The binder, a nanobody, covers a largely helical surface of an HPr-rel-A system PqqD family peptide chaperone from Methylobacter, along with adjoining strands and loops. All structures and outcomes described here are computed, and none comes from a binding measurement.

Target sequence: MSPPGAGDSGDQAGAMRREPVIRVPDNGVLLYRCWEDEYVFYHPATGDTHLFDQASADLILAVSAQPLSRAALLKRLSASLKSLTDQKIEQFLDELLMKCGQSGLLEVGEG

Starting binder sequence: EVQLQASGGGFVQPGGSLRLSCAASGSTYSNAVVGWFRQAPGKEREFVSAIVGIKIADSYYADSVKGRFTISRDNSKNTVYLQMNSLRAEDTATYYCAPGYFSGGEFIPEYWGQGTQVTVSS

Predicted structure:
Amino acid sequence: MSPPGAGDSGDQAGAMRREPVIRVPDNGVLLYRCWEDEYVFYHPATGDTHLFDQASADLILAVSAQPLSRAALLKRLSASLKSLTDQKIEQFLDELLMKCGQSGLLEVGEG
Amino acid sequence: EVQLQASGGGFVQPGGSLRLSCAASGSTYSNAVVGWFRQAPGKEREFVSAIVGIKIADSYYADSVKGRFTISRDNSKNTVYLQMNSLRAEDTATYYCAPGYFSGGEFIPEYWGQGTQVTVSS
Repeated sequence: MSPPGAGDSGDQAGAMRREPVIRVPDNGVLLYRCWEDEYVFYHPATGDTHLFDQASADLILAVSAQPLSRAALLKRLSASLKSLTDQKIEQFLDELLMKCGQSGLLEVGEG
Repeated sequence: EVQLQASGGGFVQPGGSLRLSCAASGSTYSNAVVGWFRQAPGKEREFVSAIVGIKIADSYYADSVKGRFTISRDNSKNTVYLQMNSLRAEDTATYYCAPGYFSGGEFIPEYWGQGTQVTVSS
């Protein structure tokens, strides 16, 4: 049972559109260091640095290991930040993704 | 300079269990991405497992160890563990842990520390 969709430059015939994923851009290597509960991510191409709290950094690093959908990221947040409402969790993620997109650390791609 | 060190190796019979520890000597800083590698005599060092994240953590495993090994961390001790169950002779190797990052879906270790020997033999 081979998975559909892999390796084809176009769509798999008859496959549904793939859900968007969040990924590190192809030219991005996410280097990081932790200081006093804050994470500093370094973008080698620009020399820019970006500060994040622990939960944000964990999600960025999860994406660096593999592209993940918004739903997958929400699931991770919900499992970890159980005291927050669903609305607060979604707001947290949306703000994180906006900051990461503006800074070039993460991008939206096709899954 | 801080170096992650692996410990907890030993001799064990097939089917047995061991828990390896990975900790930085002389430092309190955390490594959000830590991987385990192993090297058997005459073979190349190979990826075993990685843990990514501190508060929201994900775990990754080589196919050869899935279901038998579990990586975890104890944030209060700044230590990463590799619980190895159902050990087989083929698991005999020197085990290393290392901090690192992912590039192209592959774990890239930054440094190598001292390894710990695991020997599985009847």

In the starting model, the binder's CDR2 loop lies against the target helices carrying Gln54 to Ala65 and Arg76 to Ser80. CDR1 meets target strand residues Tyr32 and Tyr39, while CDR3 reaches target Val29, Ser64 and Ala65. Each variant is made from and compared with the parent sequence, meaning the best design so far.

## Variant 1

Variant G53R/I56R/F102S shows a large loss in predicted affinity. In CDR2, Gly53 grazes target Asp58 and Ile56 nestles among target Ala55, Asp58, Leu59, Arg76 and Ser80. In CDR3, Phe102 rests on target Ser64 and Ala65. The variant cannot be placed reliably. Crowding by the arginines, repulsion from target Arg76 and removal of the aromatic ring could each contribute.

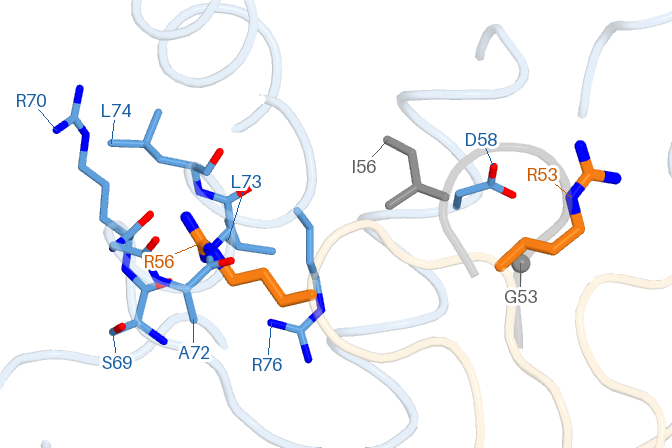
I56R and G53R are laid onto the parent's pose near target Asp58 and Arg76, with old side chains gray, new ones orange and target residues blue. In every panel, a dashed line is a polar contact in that particular model; only those that persist from model to model count as bonds in the text.

## Variant 2

Against the target, I56K/F102T is predicted to perform far worse than the parent sequence. No dependable pose emerges. Lysine brings a positive charge to the partly nonpolar site beside target Arg76, and threonine offers target Ser64 and Ala65 less surface than phenylalanine, so either change may be costly.

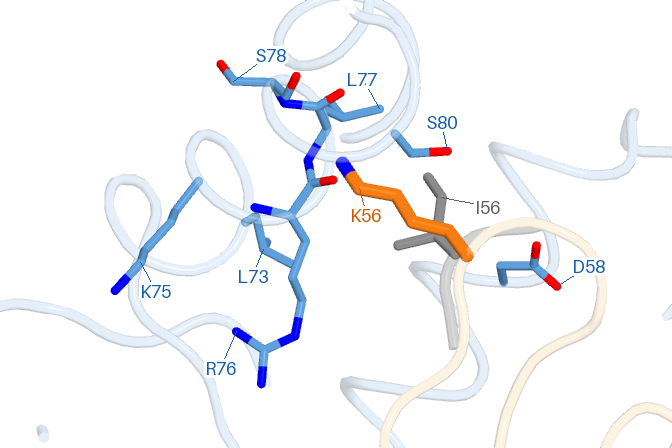
I56K is superimposed on the parent's pose beside target Asp58, Arg76, Leu77 and Ser80.

## Variant 3

In the I54K/F102L variant, predicted recognition of the target is far poorer than in the parent sequence. Like isoleucine, CDR2 Lys54 lies against target Gln54 and makes a backbone hydrogen bond to target Asp58. Binder Leu102 still meets target Ser64 and Ala65. These preserved contacts do not explain the loss.

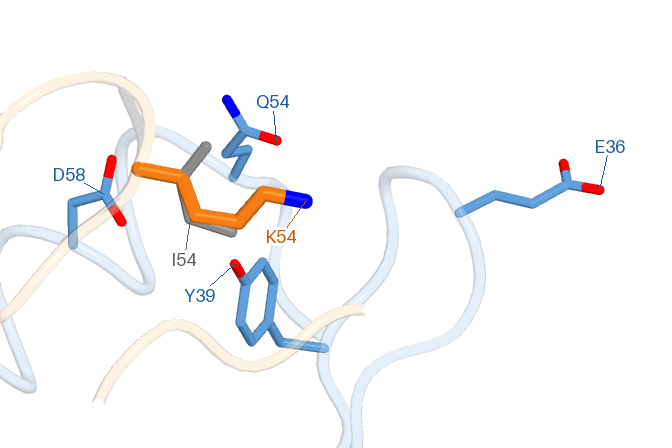
I54K is shown with target Glu36, Tyr39, Gln54 and Asp58.

## Variant 4

Variant I56L/F102W gives a loss in computed affinity. Binder Leu56 keeps the backbone bond to target Asp58 and touches target Arg76 and Ser80, but no longer packs against target Ala55, Asp58 or Leu59. Binder Trp102 retains phenylalanine's partners, and binder Tyr29 gains contact with target Arg33. Leucine's different branching may fit less well between the helices, although the tryptophan could also be responsible.

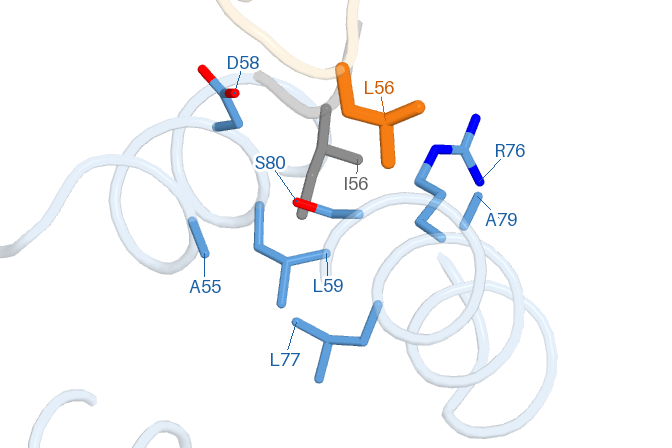
I56L is shown among target Ala55, Asp58, Leu59, Arg76 and Ser80.

## Variant 5

A32F/I54M is expected to perform far worse against the target than the parent sequence. CDR1 Ala32 originally sits against target Tyr32 and Tyr39, and CDR2 Ile54 against target Gln54. The variant's placement is uncertain. A phenyl ring may be too large for the space beside the tyrosines, but its effect cannot be separated from methionine's.

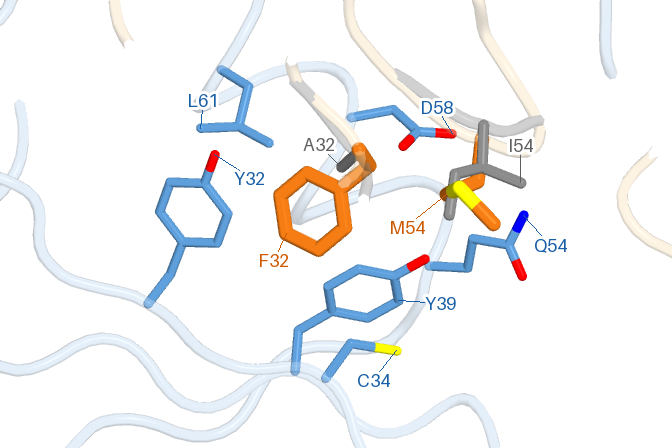
A32F and I54M appear with target Tyr32, Tyr39, Gln54 and Asp58.

## Variant 6

With F102M/G105D, modelled recognition is much poorer than with the parent sequence. Both CDR3 positions adjoin target Ala65, which Phe102 covers and Gly105 only brushes. No convincing complex results. Flexible methionine may substitute poorly for a flat ring, and aspartate adds bulk and charge next to a nonpolar side chain.

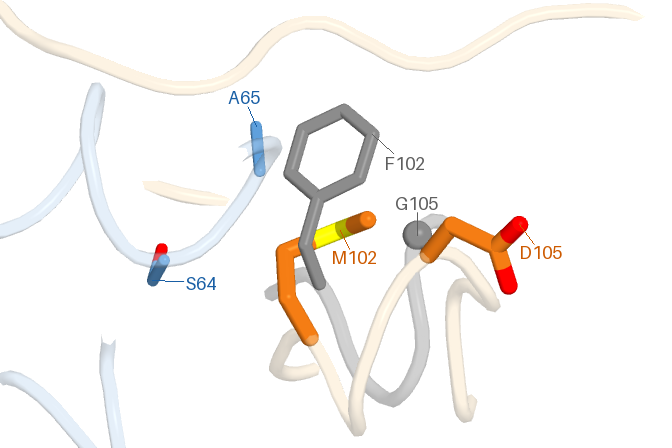
F102M and G105D appear beside target Ser64 and Ala65.

## Variant 7

Variant G100N/Y101I brings a large drop in predicted affinity. In the parent's CDR3, the Gly100 backbone hydrogen-bonds to target Tyr32, and Tyr101 lies on target Val29 and Leu31. The new contacts cannot be assigned with confidence. Glycine permits backbone shapes that other residues resist, so a distorted loop is one possible cause.

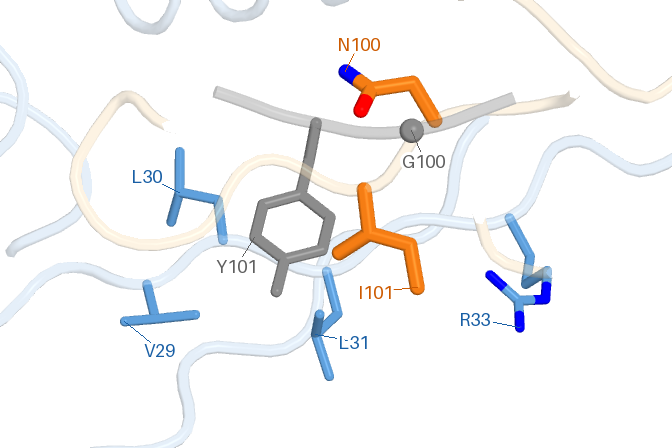
Y101I and G100N are shown near target Val29, Leu31 and Arg33.

## Variant 8

Against the target, V52I/F102W is computed to perform worse than the parent sequence. CDR2 Ile52 touches target Leu61 just as valine does, and binder Trp102 remains on target Ser64 and Ala65. Both side chains grow without finding new partners, and the contacts offer no clear cause for the decline.

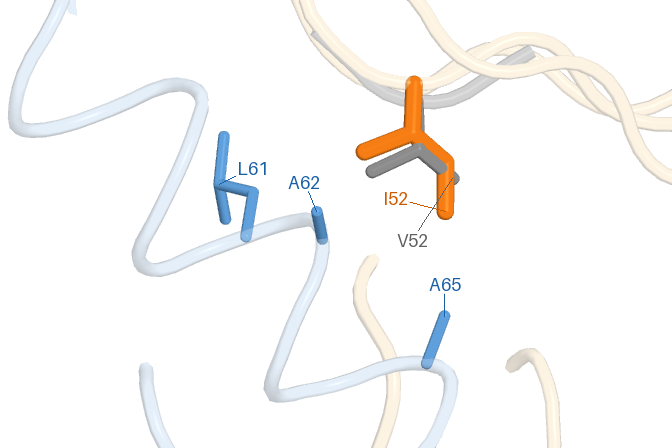
V52I is shown with target Leu61, Ala62 and Ala65.

## Variant 9

In the F102V/G105S variant, predicted recognition falls far below that of the parent sequence. These CDR3 positions originally face the helix end at target Ala65, and changing them together again leaves no reliable pose. Valine may be too short to replace the ring, or the loop may need its glycine.

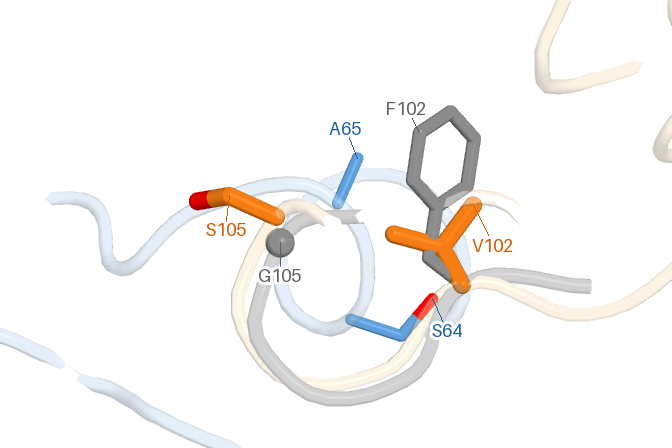
F102V and G105S are drawn next to target Ser64 and Ala65.

## Variant 10

Variant I56L/G100S shows a large loss in modelled affinity. It alters both the CDR2 side chain between the target helices and the CDR3 glycine bonded to target Tyr32, and its pose is unresolved. The milder loss in variant 4, which also carries I56L, suggests that replacing Gly100 adds a cost, though neither change is tested alone.

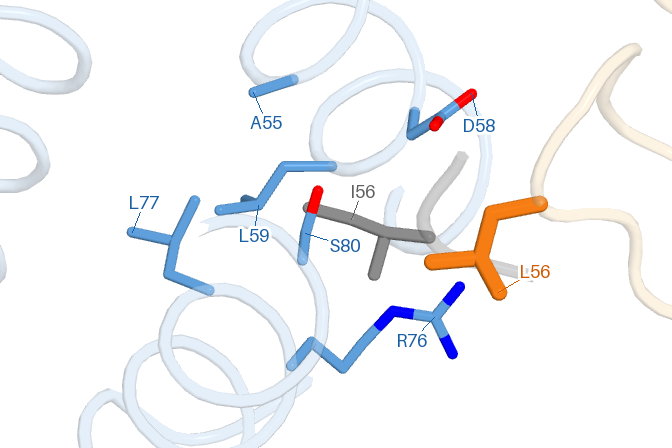
I56L is drawn with target Ala55, Leu59, Arg76, Leu77 and Ser80.

## Variant 11

I54K/K55L is predicted to perform better against the target than the parent sequence. In CDR2, Lys54 preserves the contacts with target Gln54 and Asp58. Leu55 keeps its predecessor's contact with target Gln54 and backbone bonds to target Asp58 and Ser80, and adds packing against target Ala55, a plausible partner for a nonpolar side chain. Framework Tyr60 also settles against target Gln66. Since I54K is tolerated here, F102L becomes the likelier cause of the loss in variant 3. Both changes are carried forward.

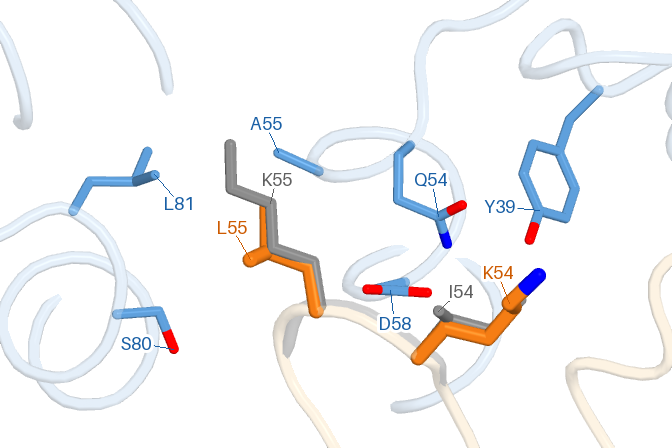
K55L and I54K are shown with target Gln54, Ala55, Asp58 and Ser80.

## Variant 12

In the K54L/I56T variant, computed recognition is far poorer than in the new parent sequence. Binder Leu54 contacts target Tyr39 instead of Gln54. Binder Thr56 still touches target Arg76 and hydrogen-bonds to target Ser80, but gives up the rest of isoleucine's packing, including target Ala55, Leu59 and Leu77. The backbone bonds to target Asp58 persist, and binder Gly100 gains one to target Tyr32. The added polar bonds seemingly cannot replace the lost nonpolar contact, although Leu54 may share the blame.

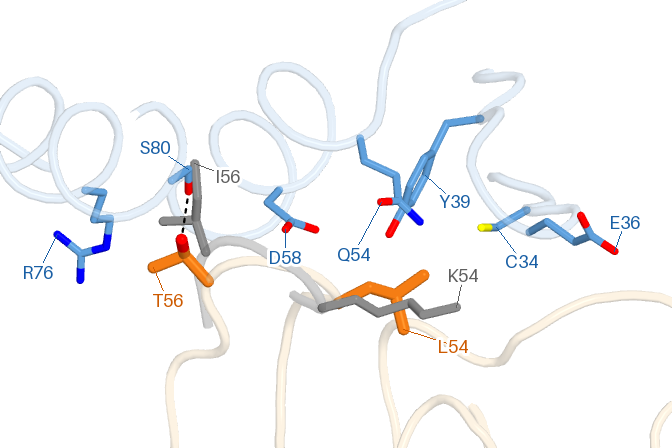
I56T and K54L appear with target Tyr39, Gln54, Asp58, Arg76 and Ser80.

## Variant 13

Variant V33E/I108R yields a gain in predicted affinity. CDR1 Val33 touches target Tyr32 and Leu61 and bonds to that tyrosine through its backbone. Glu33 retains the Leu61 contact and hydrogen-bonds to the tyrosine through its side chain, suggesting that a carbon stem with a polar tip suits this spot. CDR3 position 108 has no lasting target contact before or after, and binder Tyr60 loses its contacts with target Gln66. Neither change is isolated, and both enter the parent sequence.

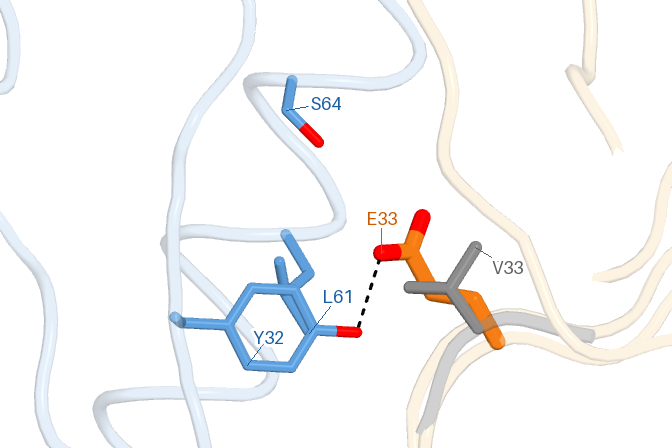
V33E is shown beside target Tyr32, Leu61 and Ser64.

## Variant 14

Against the target, Y29F/A57S/E106R is expected to perform about on par with the parent sequence. The positions lie in CDR1, CDR2 and CDR3, respectively, and none engages the target consistently in either design, which fits the neutral result. The parent sequence is retained.

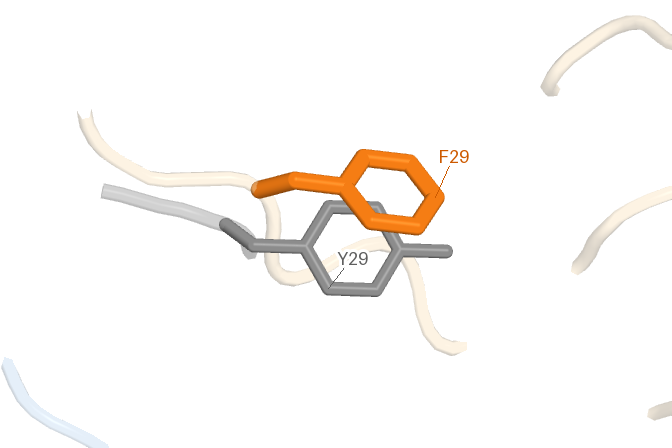
Y29F is shown with no target residue near enough to draw.

## Variant 15

With S30K/K54L/A57S, predicted recognition is much poorer than with the parent sequence. CDR1 Ser30 rests against target Cys34, whereas Lys30 forms a main-chain hydrogen bond with it and a salt bridge to target Asp37. Binder Leu54 adds contact with target Tyr39, while Ser57 stays unengaged.

The binder also shifts. Its Ala32 gains packing and a backbone bond with target Tyr32, and its Tyr101 reaches target Leu31, but its Glu33 loses the hydrogen bond to target Tyr32. The rearrangement may cost more than the new contacts return. K54L also occurs in variant 12, which casts suspicion on it without isolating it.

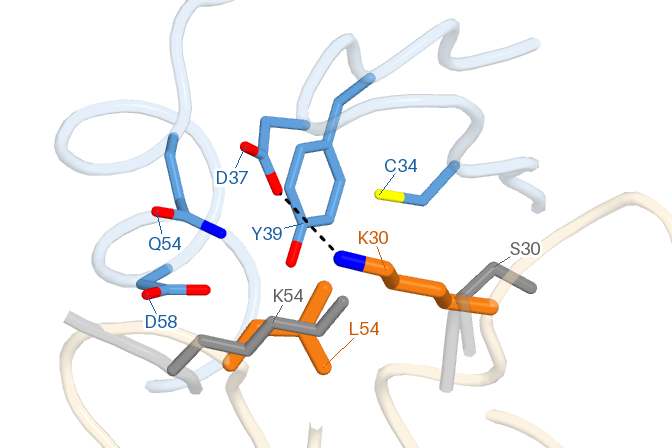
K54L and S30K appear with target Cys34, Asp37, Tyr39 and Gln54.

## Variant 16

Variant A57S/Y101P/E110Y produces a gain in computed affinity. CDR3 Pro101 maintains tyrosine's contact with target Val29, while binder positions 57 and 110 have no persistent target partner in either form. Elsewhere in the binder, Glu33 now packs against target Tyr32, Tyr60 recovers its hydrogen bond to target Gln66, and Ser103 bonds to the backbone of target Gly28. Proline may stiffen CDR3 in a useful shape, but the gain belongs to the changes together, and all are kept.

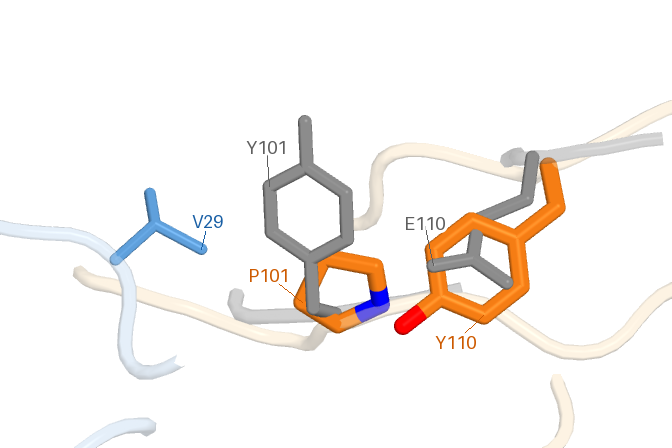
Y101P and E110Y are shown with target Val29.

## The resulting design

The best design overall is variant 16, which carries V33E/I54K/K55L/A57S/Y101P/I108R/E110Y. It is predicted to bind far better than the starting design, and its interface is modelled with confidence.

Final binder sequence: EVQLQASGGGFVQPGGSLRLSCAASGSTYSNAEVGWFRQAPGKEREFVSAIVGKLISDSYYADSVKGRFTISRDNSKNTVYLQMNSLRAEDTATYYCAPGPFSGGEFRPYYWGQGTQVTVSS

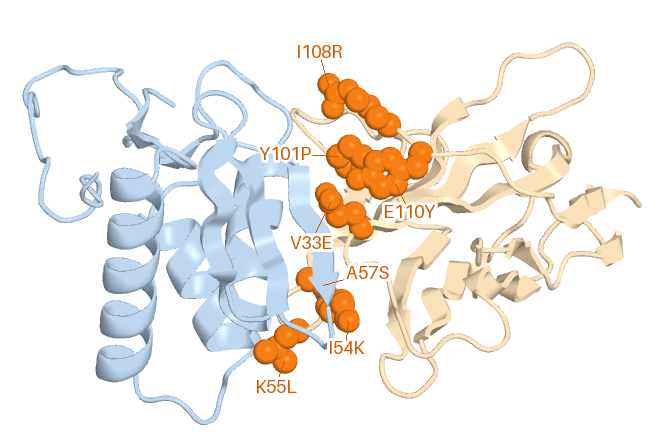
The whole final complex shows the target in pale blue and the binder in pale orange, with side chains that differ from the start as orange spheres.

## What the predictions favor

The predictions favor a CDR2 whose backbone at positions 54 to 56 hydrogen-bonds to target Asp58, with nonpolar, beta-branched Ile56 filling the space between the helices. Beside it, Leu55 lies against target Gln54, and positively charged Lys54 reaches target Asp37 in the final model. Binder Val52 covers target Leu61, binder Asp58 pairs with target Arg76, and framework Tyr60 bonds to target Gln66.

In CDR1, the favored arrangement is a small Ala32 against target Tyr39 and a hydrogen-bonding Glu33 at target Tyr32. In CDR3, it is Pro101 on target Val29 and aromatic Phe102 on target Ala65, with Ser103 bonding to target Gly28 and the backbones of Gly104 and Gly105 bonding to the helix end.

The predictions argue against replacing binder Ile56 or Phe102, even with similar residues. They also disfavor adding side chains at binder Gly53, Gly100 or Gly105, bulk at position 32 and leucine at position 54. All these changes were tested in combinations, so the caution is best supported at positions 56 and 102, where varied replacements always accompany weaker predicted binding.